Designing an antibody against a hemerythrin domain-containing protein

The target is a hemerythrin domain-containing protein from Alphaproteobacteria.

Target sequence: MKTYFKQYEKLEDDAEKQALADKICLALTVHAQIEEEIYYPATRAAIDDDDLLDEAEVEHASAKQLIAEIQSMKAGDRLFDAKVTVLGEYIDHHVEEEETEMFPESRETDLDLKALGAQMAERKAELMAQSGK

Starting antibody Fv, numbered sequentially along each chain: VH: EVQLQESGPSLVKPSQTLSLTCSVTGDSVSAKRYSWIRKFPGNKLEYMGYINYLGDIGYHPSLKSRISITRDTSKNQYYLQLNSVTTEDTATYYCARGFLRYWGQGTSVTVSS VL: DIVLTQSPATLSVTPGDSVSLSCRASQSVYLMLHWYQQKSHESPRLLIKYALLRASGIPSRFSGSGSGTDFTLSINSVETEDFGMYFCQQTLISLLTFGGGTKLEIK

Co-folded model of the target and the binder:
């Protein structure tokens, strides 16, 4: 994901910006769906920290709203570049919280994180194939 | 239990470098984001900057030319250096962990001739 | 750069009053806004996270509302220990910012 946002910063052509922004929004939508379907329910059942999961759900709601705003616009619109930049900053924040707060707590549980990761990868492949139609 | 403790001089002369240390116990200094915040005499707060778990650093734009944040994992400490201080840098300085859930006690620094 | 504007600057009340503190963002921060309390000679304490959620150990008389650009911290029936400074703070972007603060003081 960081690579896409860095590539976006270098683009000048509106059509290229639109194509990359669409890829970013799809990838993030798929990521959020996988976490909500698989990772968050398993983690909520396993860790004794509902506050972290509640925080993650609020962050997902905010990200979805920003994604929807970008998708309702076209590259070249006055705030399009600014909203993509803000989305990148938000994703950096969200990933940091997951990797420094939620992942360490889930490692201390009986969760089979390898099996969970395999489920998430399979689901990702399904969702990406559906969106290609 | 995570604890953060600021240390350093309480008085610094103008044009000198302010150097502060935050000692962290109960967690690794490289496991989370660690930040420096200051409170001015008028009760205004300023987020000065951070170093995160990946070693990424970000600074407030108005401080970028004179601020440095570093860490030492062997001592479980992170540091603030603020160069070329003026009386306007007089403040209480806080270290904080994560997205500002845990704060140190704060240390009062006066910049005076 | 996201500017947070708090109003009023000072709010004088009697214990038992109910009050509302305002925070306005220069651009939408969605729900990525948090409220802190700072009493004299203490470090700031997190009260409300993500605009709406009370932090652990915070009394139910504190509540948060709003989204986007307009946010409110409400204190239902102010108690004597509630006097002090209140700050809003955003986490939408990596450079965190604070509002200018509202001082809650005894009338």
């Amino acid at each position: 994901m960081k690579t896409y946002f860095k590539q976006y910063e270098k683009l000048e052509d509106d059509a290229e910006k639109q194509a990359l922004a669409d890829k970013i929004c799809l990838a993030l939508t798929v990521h959020a769906q996988i976490e909500e379907e698989i990772y968050y329910p398993a983690t909520r059942a396993a860790i004794d920290d509902d506050d972290l999961l509640d925080e993650a759900e609020v962050e997902h709601a905010s990200a979805k709203q920003l994604i929807a705003e970008i998708q309702s616009m076209k590259a070249g619109d006055r705030l399009f570049d600014a909203k993509v930049t803000v989305l990148g900053e938000y994703i950096d924040h969200h990933v940091e919280e997951e990797e420094t707060e939620m992942f360490p707590e889930s490692r201390e549980t009986d969760l089979d994180l390898k099996a969970l990761g395999a489920q998430m990868a399979e689901r990702k492949a399904e969702l990406m194939a559906q969106s290609g139609k | 239990e995570v604890q953060l403790q600021e240390s350093g001089p309480s008085l610094v002369k103008p044009s000198q470098t302010l150097s502060l240390t935050c000692s962290v116990t109960g967690d690794s200094v490289s496991a989370k984001r660690y930040s420096w915040i200051r409170k001015f005499p008028g009760n205004k707060l300023e987020y000065m900057g951070y170093i995160n778990y990946l070693g990424d650093i970000g600074y407030h734009p108005s401080l970028k030319s004179r601020i440095s944040i570093t860490r030492d994992t062997s001592k479980n400490q992170y540091y603030l250096q603020l160069n070329s201080v003026t009386t306007e840098d007089t403040a209480t300085y806080y270290c904080a962990r994560g997205f500002l859930r845990y704060w140190g006690q704060g240390t009062s620094v006066t910049v005076s001739s | 750069d996201i500017v947070l504007t708090q109003s009023p600057a000072t709010l004088s009340v009697t214990p038992g009053d109910s009050v509302s503190l305002s925070c306005r963002a220069s651009q939408s921060v969605y729900l990525m806004l948090h409220w802190y309390q700072q009493k004299s000679h203490e470090s700031p304490r997190l009260l409300i996270k993500y605009a709406l959620l009370r932090a652990s150990g915070i009394p139910s008389r504190f509540s948060g509302s709003g989204s986007g650009t307009d946010f409110t911290l409400s204190i239902n029936s102010v108690e004597t220990e509630d006097f002090g400074m209140y700050f809003c703070q955003q986490t939408l972007i990596s450079l965190l910012t604070f509002g200018g603060g509202t001082k809650l003081e005894i009338k």

All structures and binding outcomes here come from computational prediction, not from measurement.

What happens when light-chain Leu31Trp puts a large ring into CDR-L1? The modelled interaction gets stronger. Leucine rested against the target's Val58, with a backbone hydrogen bond to Ser62. Tryptophan lacks that bond in this model but lies across Val58, Ala61 and Ser62. These small side chains probably leave room for a broad ring to settle against the helix. The swap is carried forward.

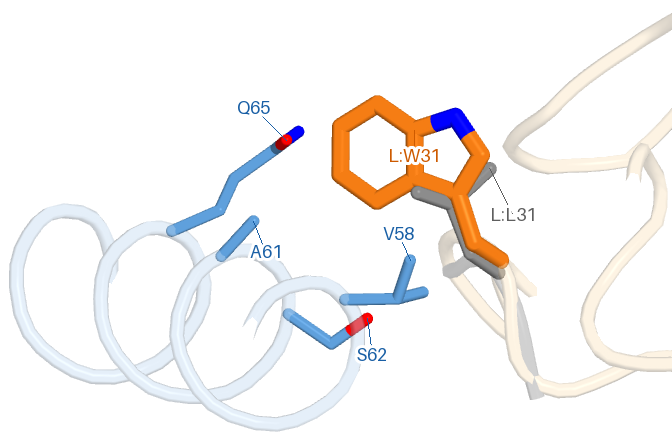
Light-chain Leu31Trp near the target's Val58, Ala61 and Ser62, with the old side chain gray, the new one orange and target residues blue. Only one of the repeated predictions is pictured each time, with dashes for its possible hydrogen bonds; some don't hold up in repeat predictions, and the text doesn't count them.

How does tryptophan fare next door, as light-chain Tyr30Trp? Predicted affinity is much lower than for the best design so far. Tyrosine lay along the target's Ser62, Gln65, Leu66 and Glu69 and hydrogen-bonded to Glu69. With tryptophan, no reliable bound arrangement emerges, so there are no new contacts to inspect. Its different shape and missing hydroxyl may both matter, and Tyr30 stays.

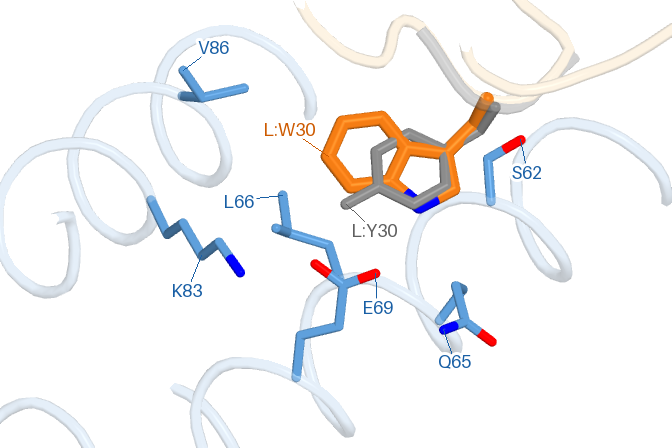
Light-chain Tyr30Trp with the target's Ser62, Gln65, Leu66 and Glu69.

What does light-chain Thr91Ile do in CDR-L3? Predicted affinity is essentially unchanged. Both residues sit against the target's His93, which suggests that either branched side chain serves, with or without a hydroxyl. The best design so far keeps threonine.

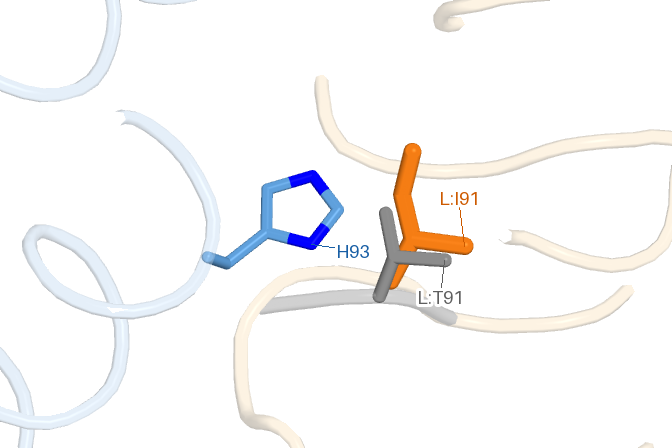
Light-chain Thr91Ile beside the target's His93.

And if a CDR-H2 ring becomes a small branched side chain, with heavy-chain Tyr53Val? The modelled interaction stays about as strong. Tyrosine touched the target's Glu96, Glu99 and Thr100 and hydrogen-bonded to Glu99, while valine only grazes Glu96 and Thr100. The lost contacts would suggest a penalty, so they do not explain the result; a residue can touch the target and perhaps add little. The swap is not adopted.

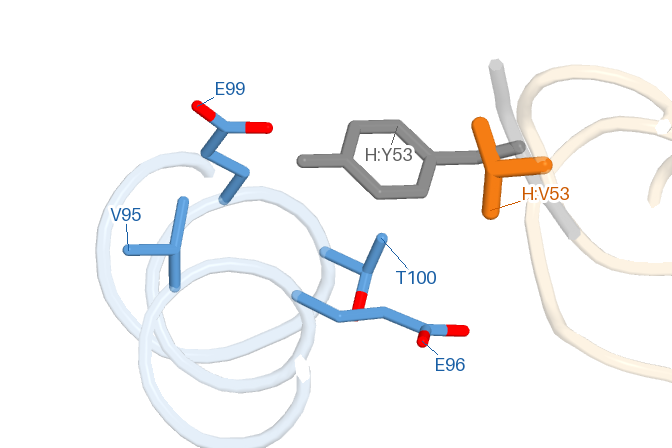
Heavy-chain Tyr53Val near the target's Glu96, Glu99 and Thr100.

What comes of exchanging one positive residue for another in CDR-H1, with heavy-chain Arg33Lys? This variant is expected to be a far weaker binder. Arginine formed a salt bridge with the target's Glu96, and with lysine the complex cannot be modelled with confidence. Charge alone seems insufficient: arginine reaches farther, and its flat guanidinium group can meet a carboxylate in ways that lysine's amine cannot. Arg33 remains.

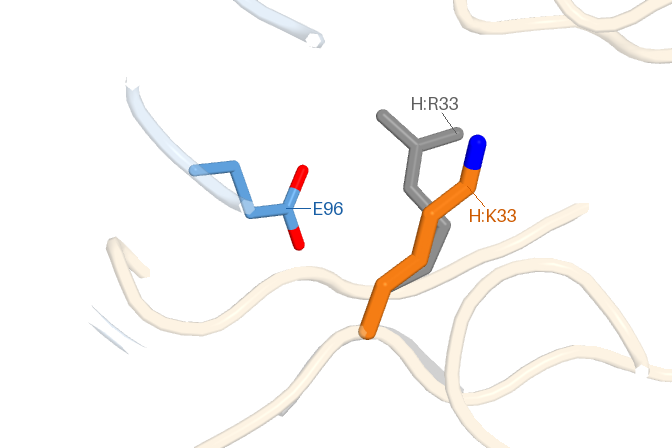
Heavy-chain Arg33Lys with the target's Glu96.

Where does light-chain Leu52Phe, in CDR-L2, take the design? Predicted affinity increases greatly. Leucine had no lasting contact with the target, whereas phenylalanine reaches its Val58. Light-chain Leu53 also comes to rest against the target's Asp54, although heavy-chain Lys32 loses a hydrogen bond to the backbone of the target's Thr100. The gain plausibly comes from covering more of Val58, a hydrophobic spot on a largely acidic surface. The best design so far now carries light-chain Trp31 and Phe52.

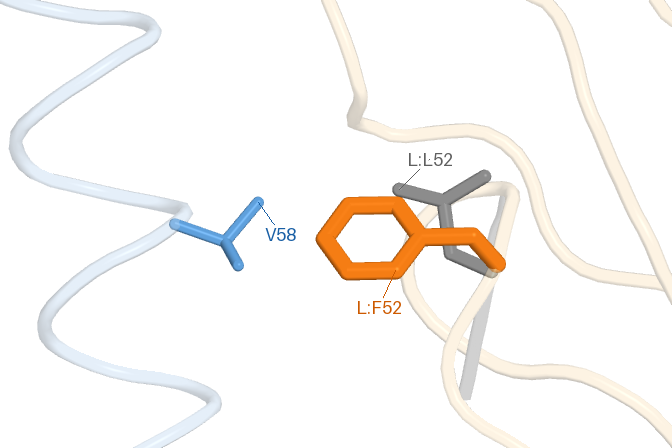
Light-chain Leu52Phe beside the target's Val58.

How does a small polar residue behave in CDR-L1, as light-chain Tyr30Asn? The modelled interaction gets much weaker. Asparagine touches the target's Ser62 and Gln65 and hydrogen-bonds to the Ser62 backbone, but falls short of Leu66 and Glu69. Light-chain Trp31 also loses the backbone hydrogen bond it makes to Ser62 in the best design so far. The new bond apparently cannot make up for tyrosine's reach and surface, so the swap is dropped.

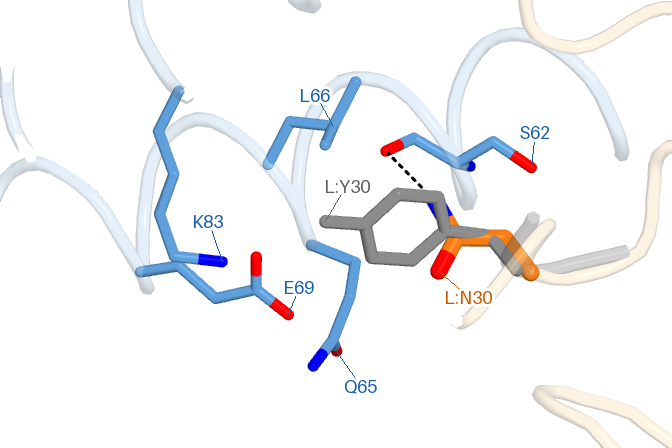
Light-chain Tyr30Asn with the target's Ser62, Gln65, Leu66 and Glu69.

What follows when heavy-chain Phe99Ile takes a ring out of CDR-H3? Predicted affinity decreases. Phenylalanine pressed against the target's His93, Glu96 and Glu97, while isoleucine merely brushes His93 and Glu97. Elsewhere, heavy-chain Lys32 recovers its bond to the target's Thr100, but heavy-chain Arg101 loses a salt bridge with the target's Glu55. Hydrophobic character alone seems not to be enough where a flat ring could span the site. Phe99 is retained.

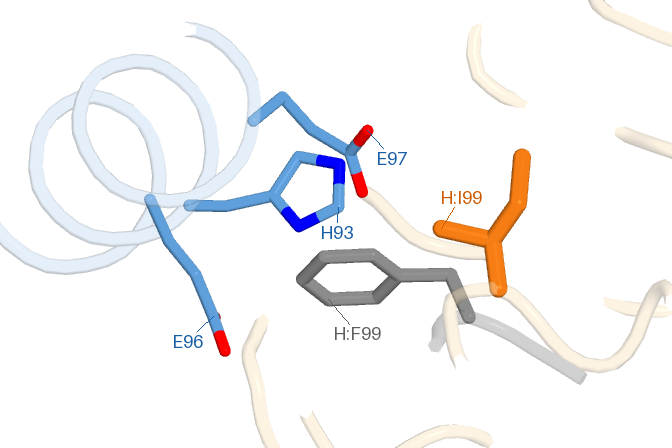
Heavy-chain Phe99Ile near the target's His93, Glu96 and Glu97.

What about adding a positive charge to CDR-H2, with heavy-chain Asn52Lys? The result is expected to be a weaker binder. Asparagine made only glancing contact with the target's Glu96, and lysine does little more at its Asp92, forming no salt bridge. Meanwhile heavy-chain Arg33 no longer lies snugly against Glu96, and light-chain Leu92 loses touch with the target's Tyr90. The longer side chain may unsettle the fit without finding a partner for its charge. Asparagine stays.

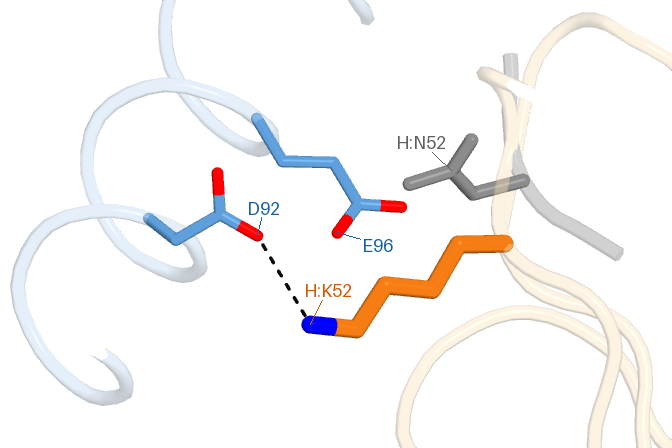
Heavy-chain Asn52Lys near the target's Asp92 and Glu96.

How does a positive charge fare in CDR-L1, as light-chain Tyr30Arg? Predicted affinity is far lower. Arginine does form a salt bridge with the target's Glu69 and touches Ser62, but it gives up Gln65 and Leu66. Light-chain Trp31 loses its backbone bond to Ser62, and light-chain Met32 its contact there. Taken with tryptophan and asparagine, this suggests that the site favors tyrosine's particular combination: a ring that fits along the helix and a hydroxyl placed at Glu69. The swap is set aside.

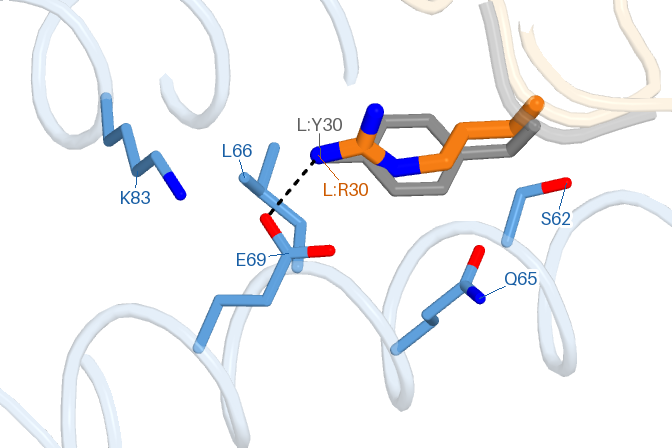
Light-chain Tyr30Arg with the target's Ser62, Gln65, Leu66 and Glu69.

What does an aromatic residue do in CDR-H1, as heavy-chain Arg33Tyr? The modelled interaction becomes much weaker. Arginine both leaned on the target's Glu96 and paired with its charge; the tyrosine variant yields no trustworthy model of the complex. Since lysine keeps the charge and tyrosine offers a flat group, yet neither substitutes, the position probably needs arginine's charge and geometry together. Arg33 is kept.

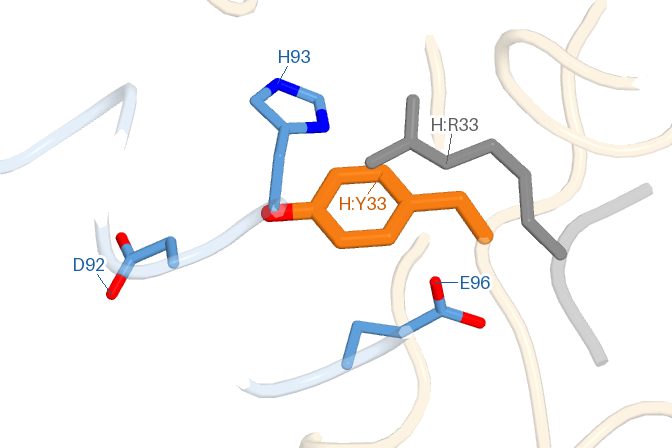
Heavy-chain Arg33Tyr with the target's Asp92, His93 and Glu96.

What happens when a flexible CDR-L1 side chain becomes a branched one, with light-chain Met32Ile? Predicted affinity is higher. Methionine touched the target's Glu59, Ser62, Tyr90 and His93, and isoleucine keeps only Ser62 and Tyr90. In CDR-L3, light-chain Ser94 gains a hydrogen bond to the target's Glu89. A compact, stiffer side chain may let the neighboring loops seat better, though the contacts do not settle the cause. The swap joins the best design so far.

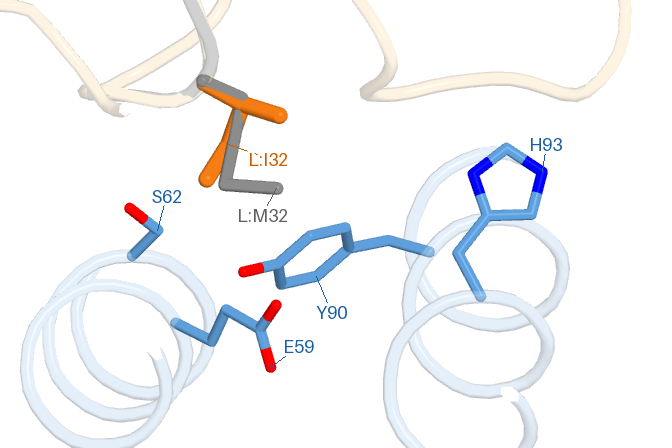
Light-chain Met32Ile among the target's Glu59, Ser62, Tyr90 and His93.

And what of heavy-chain Phe99Val in CDR-H3? Predicted affinity decreases sharply. Where phenylalanine met the target's His93, Glu96 and Glu97, valine holds no consistent contact at all. Isoleucine only just reached the surface and the shorter valine falls away from it, which suggests that this position needs enough bulk to bridge the gap. The design keeps Phe99.

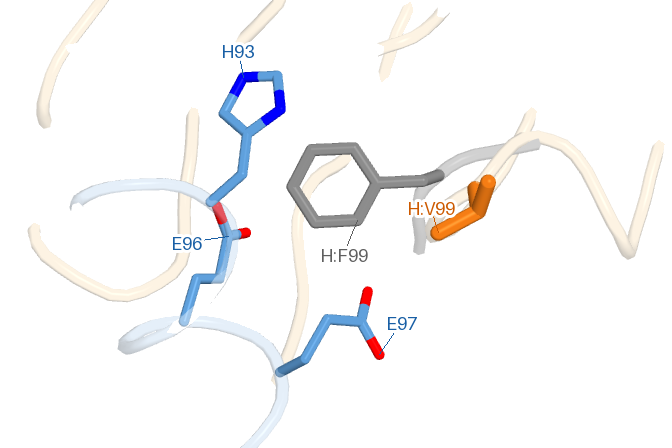
Heavy-chain Phe99Val with the target's His93, Glu96 and Glu97.

What does a framework swap just before CDR-L2, light-chain Lys49Tyr, bring? The variant is expected to be a much weaker binder. Lysine formed salt bridges with the target's Asp51 and Glu55, whereas tyrosine simply rests on Glu55. Light-chain Leu53 loses contact with that glutamate, and light-chain Ile93 picks up one with the target's Glu89. Removing the positive partner of an acidic pair is the likely cost, and it shows that framework residues can belong to the interface. Lys49 stays.

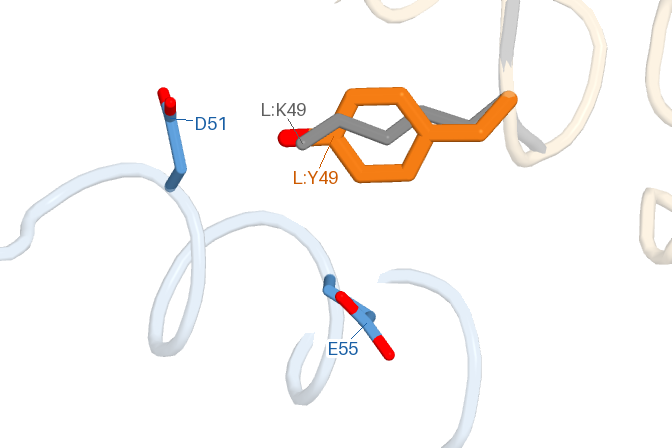
Light-chain Lys49Tyr beside the target's Asp51 and Glu55.

What happens on trimming a CDR-H3 side chain with heavy-chain Leu100Ala? Predicted affinity hardly moves. Neither leucine nor alanine keeps up any contact with the target, so there is probably little to lose or gain, even right beside heavy-chain Phe99. Leucine is left in place.

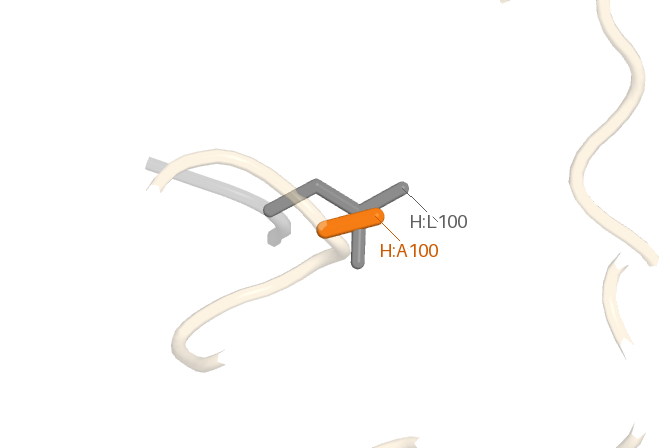
Heavy-chain Leu100Ala, with no target residue close enough to be drawn.

The best design overall carries light-chain Leu31Trp, Met32Ile and Leu52Phe on an unchanged heavy chain. Its predicted affinity is far higher than that of the starting antibody, and its interface is modelled with confidence.

Final sequence: VH: EVQLQESGPSLVKPSQTLSLTCSVTGDSVSAKRYSWIRKFPGNKLEYMGYINYLGDIGYHPSLKSRISITRDTSKNQYYLQLNSVTTEDTATYYCARGFLRYWGQGTSVTVSS VL: DIVLTQSPATLSVTPGDSVSLSCRASQSVYWILHWYQQKSHESPRLLIKYAFLRASGIPSRFSGSGSGTDFTLSINSVETEDFGMYFCQQTLISLLTFGGGTKLEIK

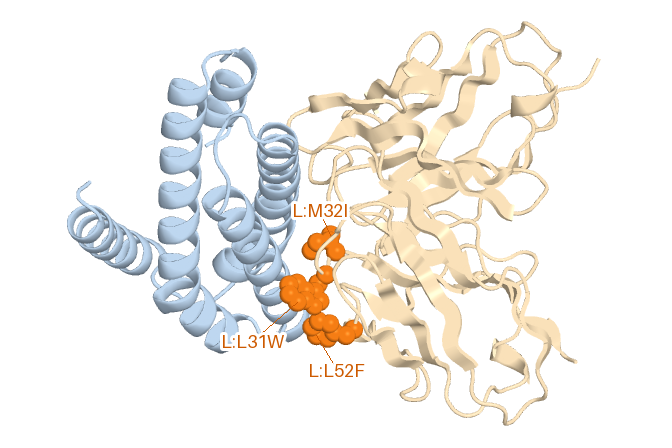
The final complex, with the target pale blue, the binder pale orange and the side chains that differ from the start as orange spheres.

So what does this target want from a binder? On its acidic helical face, the predictions favor precisely placed positive charges: heavy-chain Arg33 at the target's Glu96, and light-chain Lys49 at its Asp51 and Glu55. They also favor well-fitted rings: light-chain Trp31 and Phe52 around the target's Val58, light-chain Tyr30 along the stretch from Ser62 to Glu69, and heavy-chain Phe99 against His93, Glu96 and Glu97. At light-chain position 32, facing the target's Ser62 and Tyr90, they prefer compact isoleucine to methionine. Heavy-chain positions 53 and 100 and light-chain position 91 tolerate the swaps tried.

The predictions argue against shrinking heavy-chain Phe99, replacing heavy-chain Arg33 or light-chain Tyr30 even with a similar residue, and removing the charge of light-chain Lys49. They also discourage adding positive charge just because the target is acidic, as at heavy-chain position 52 or light-chain position 30. Charge is favored where it meets a carboxylate without sacrificing the fit around it.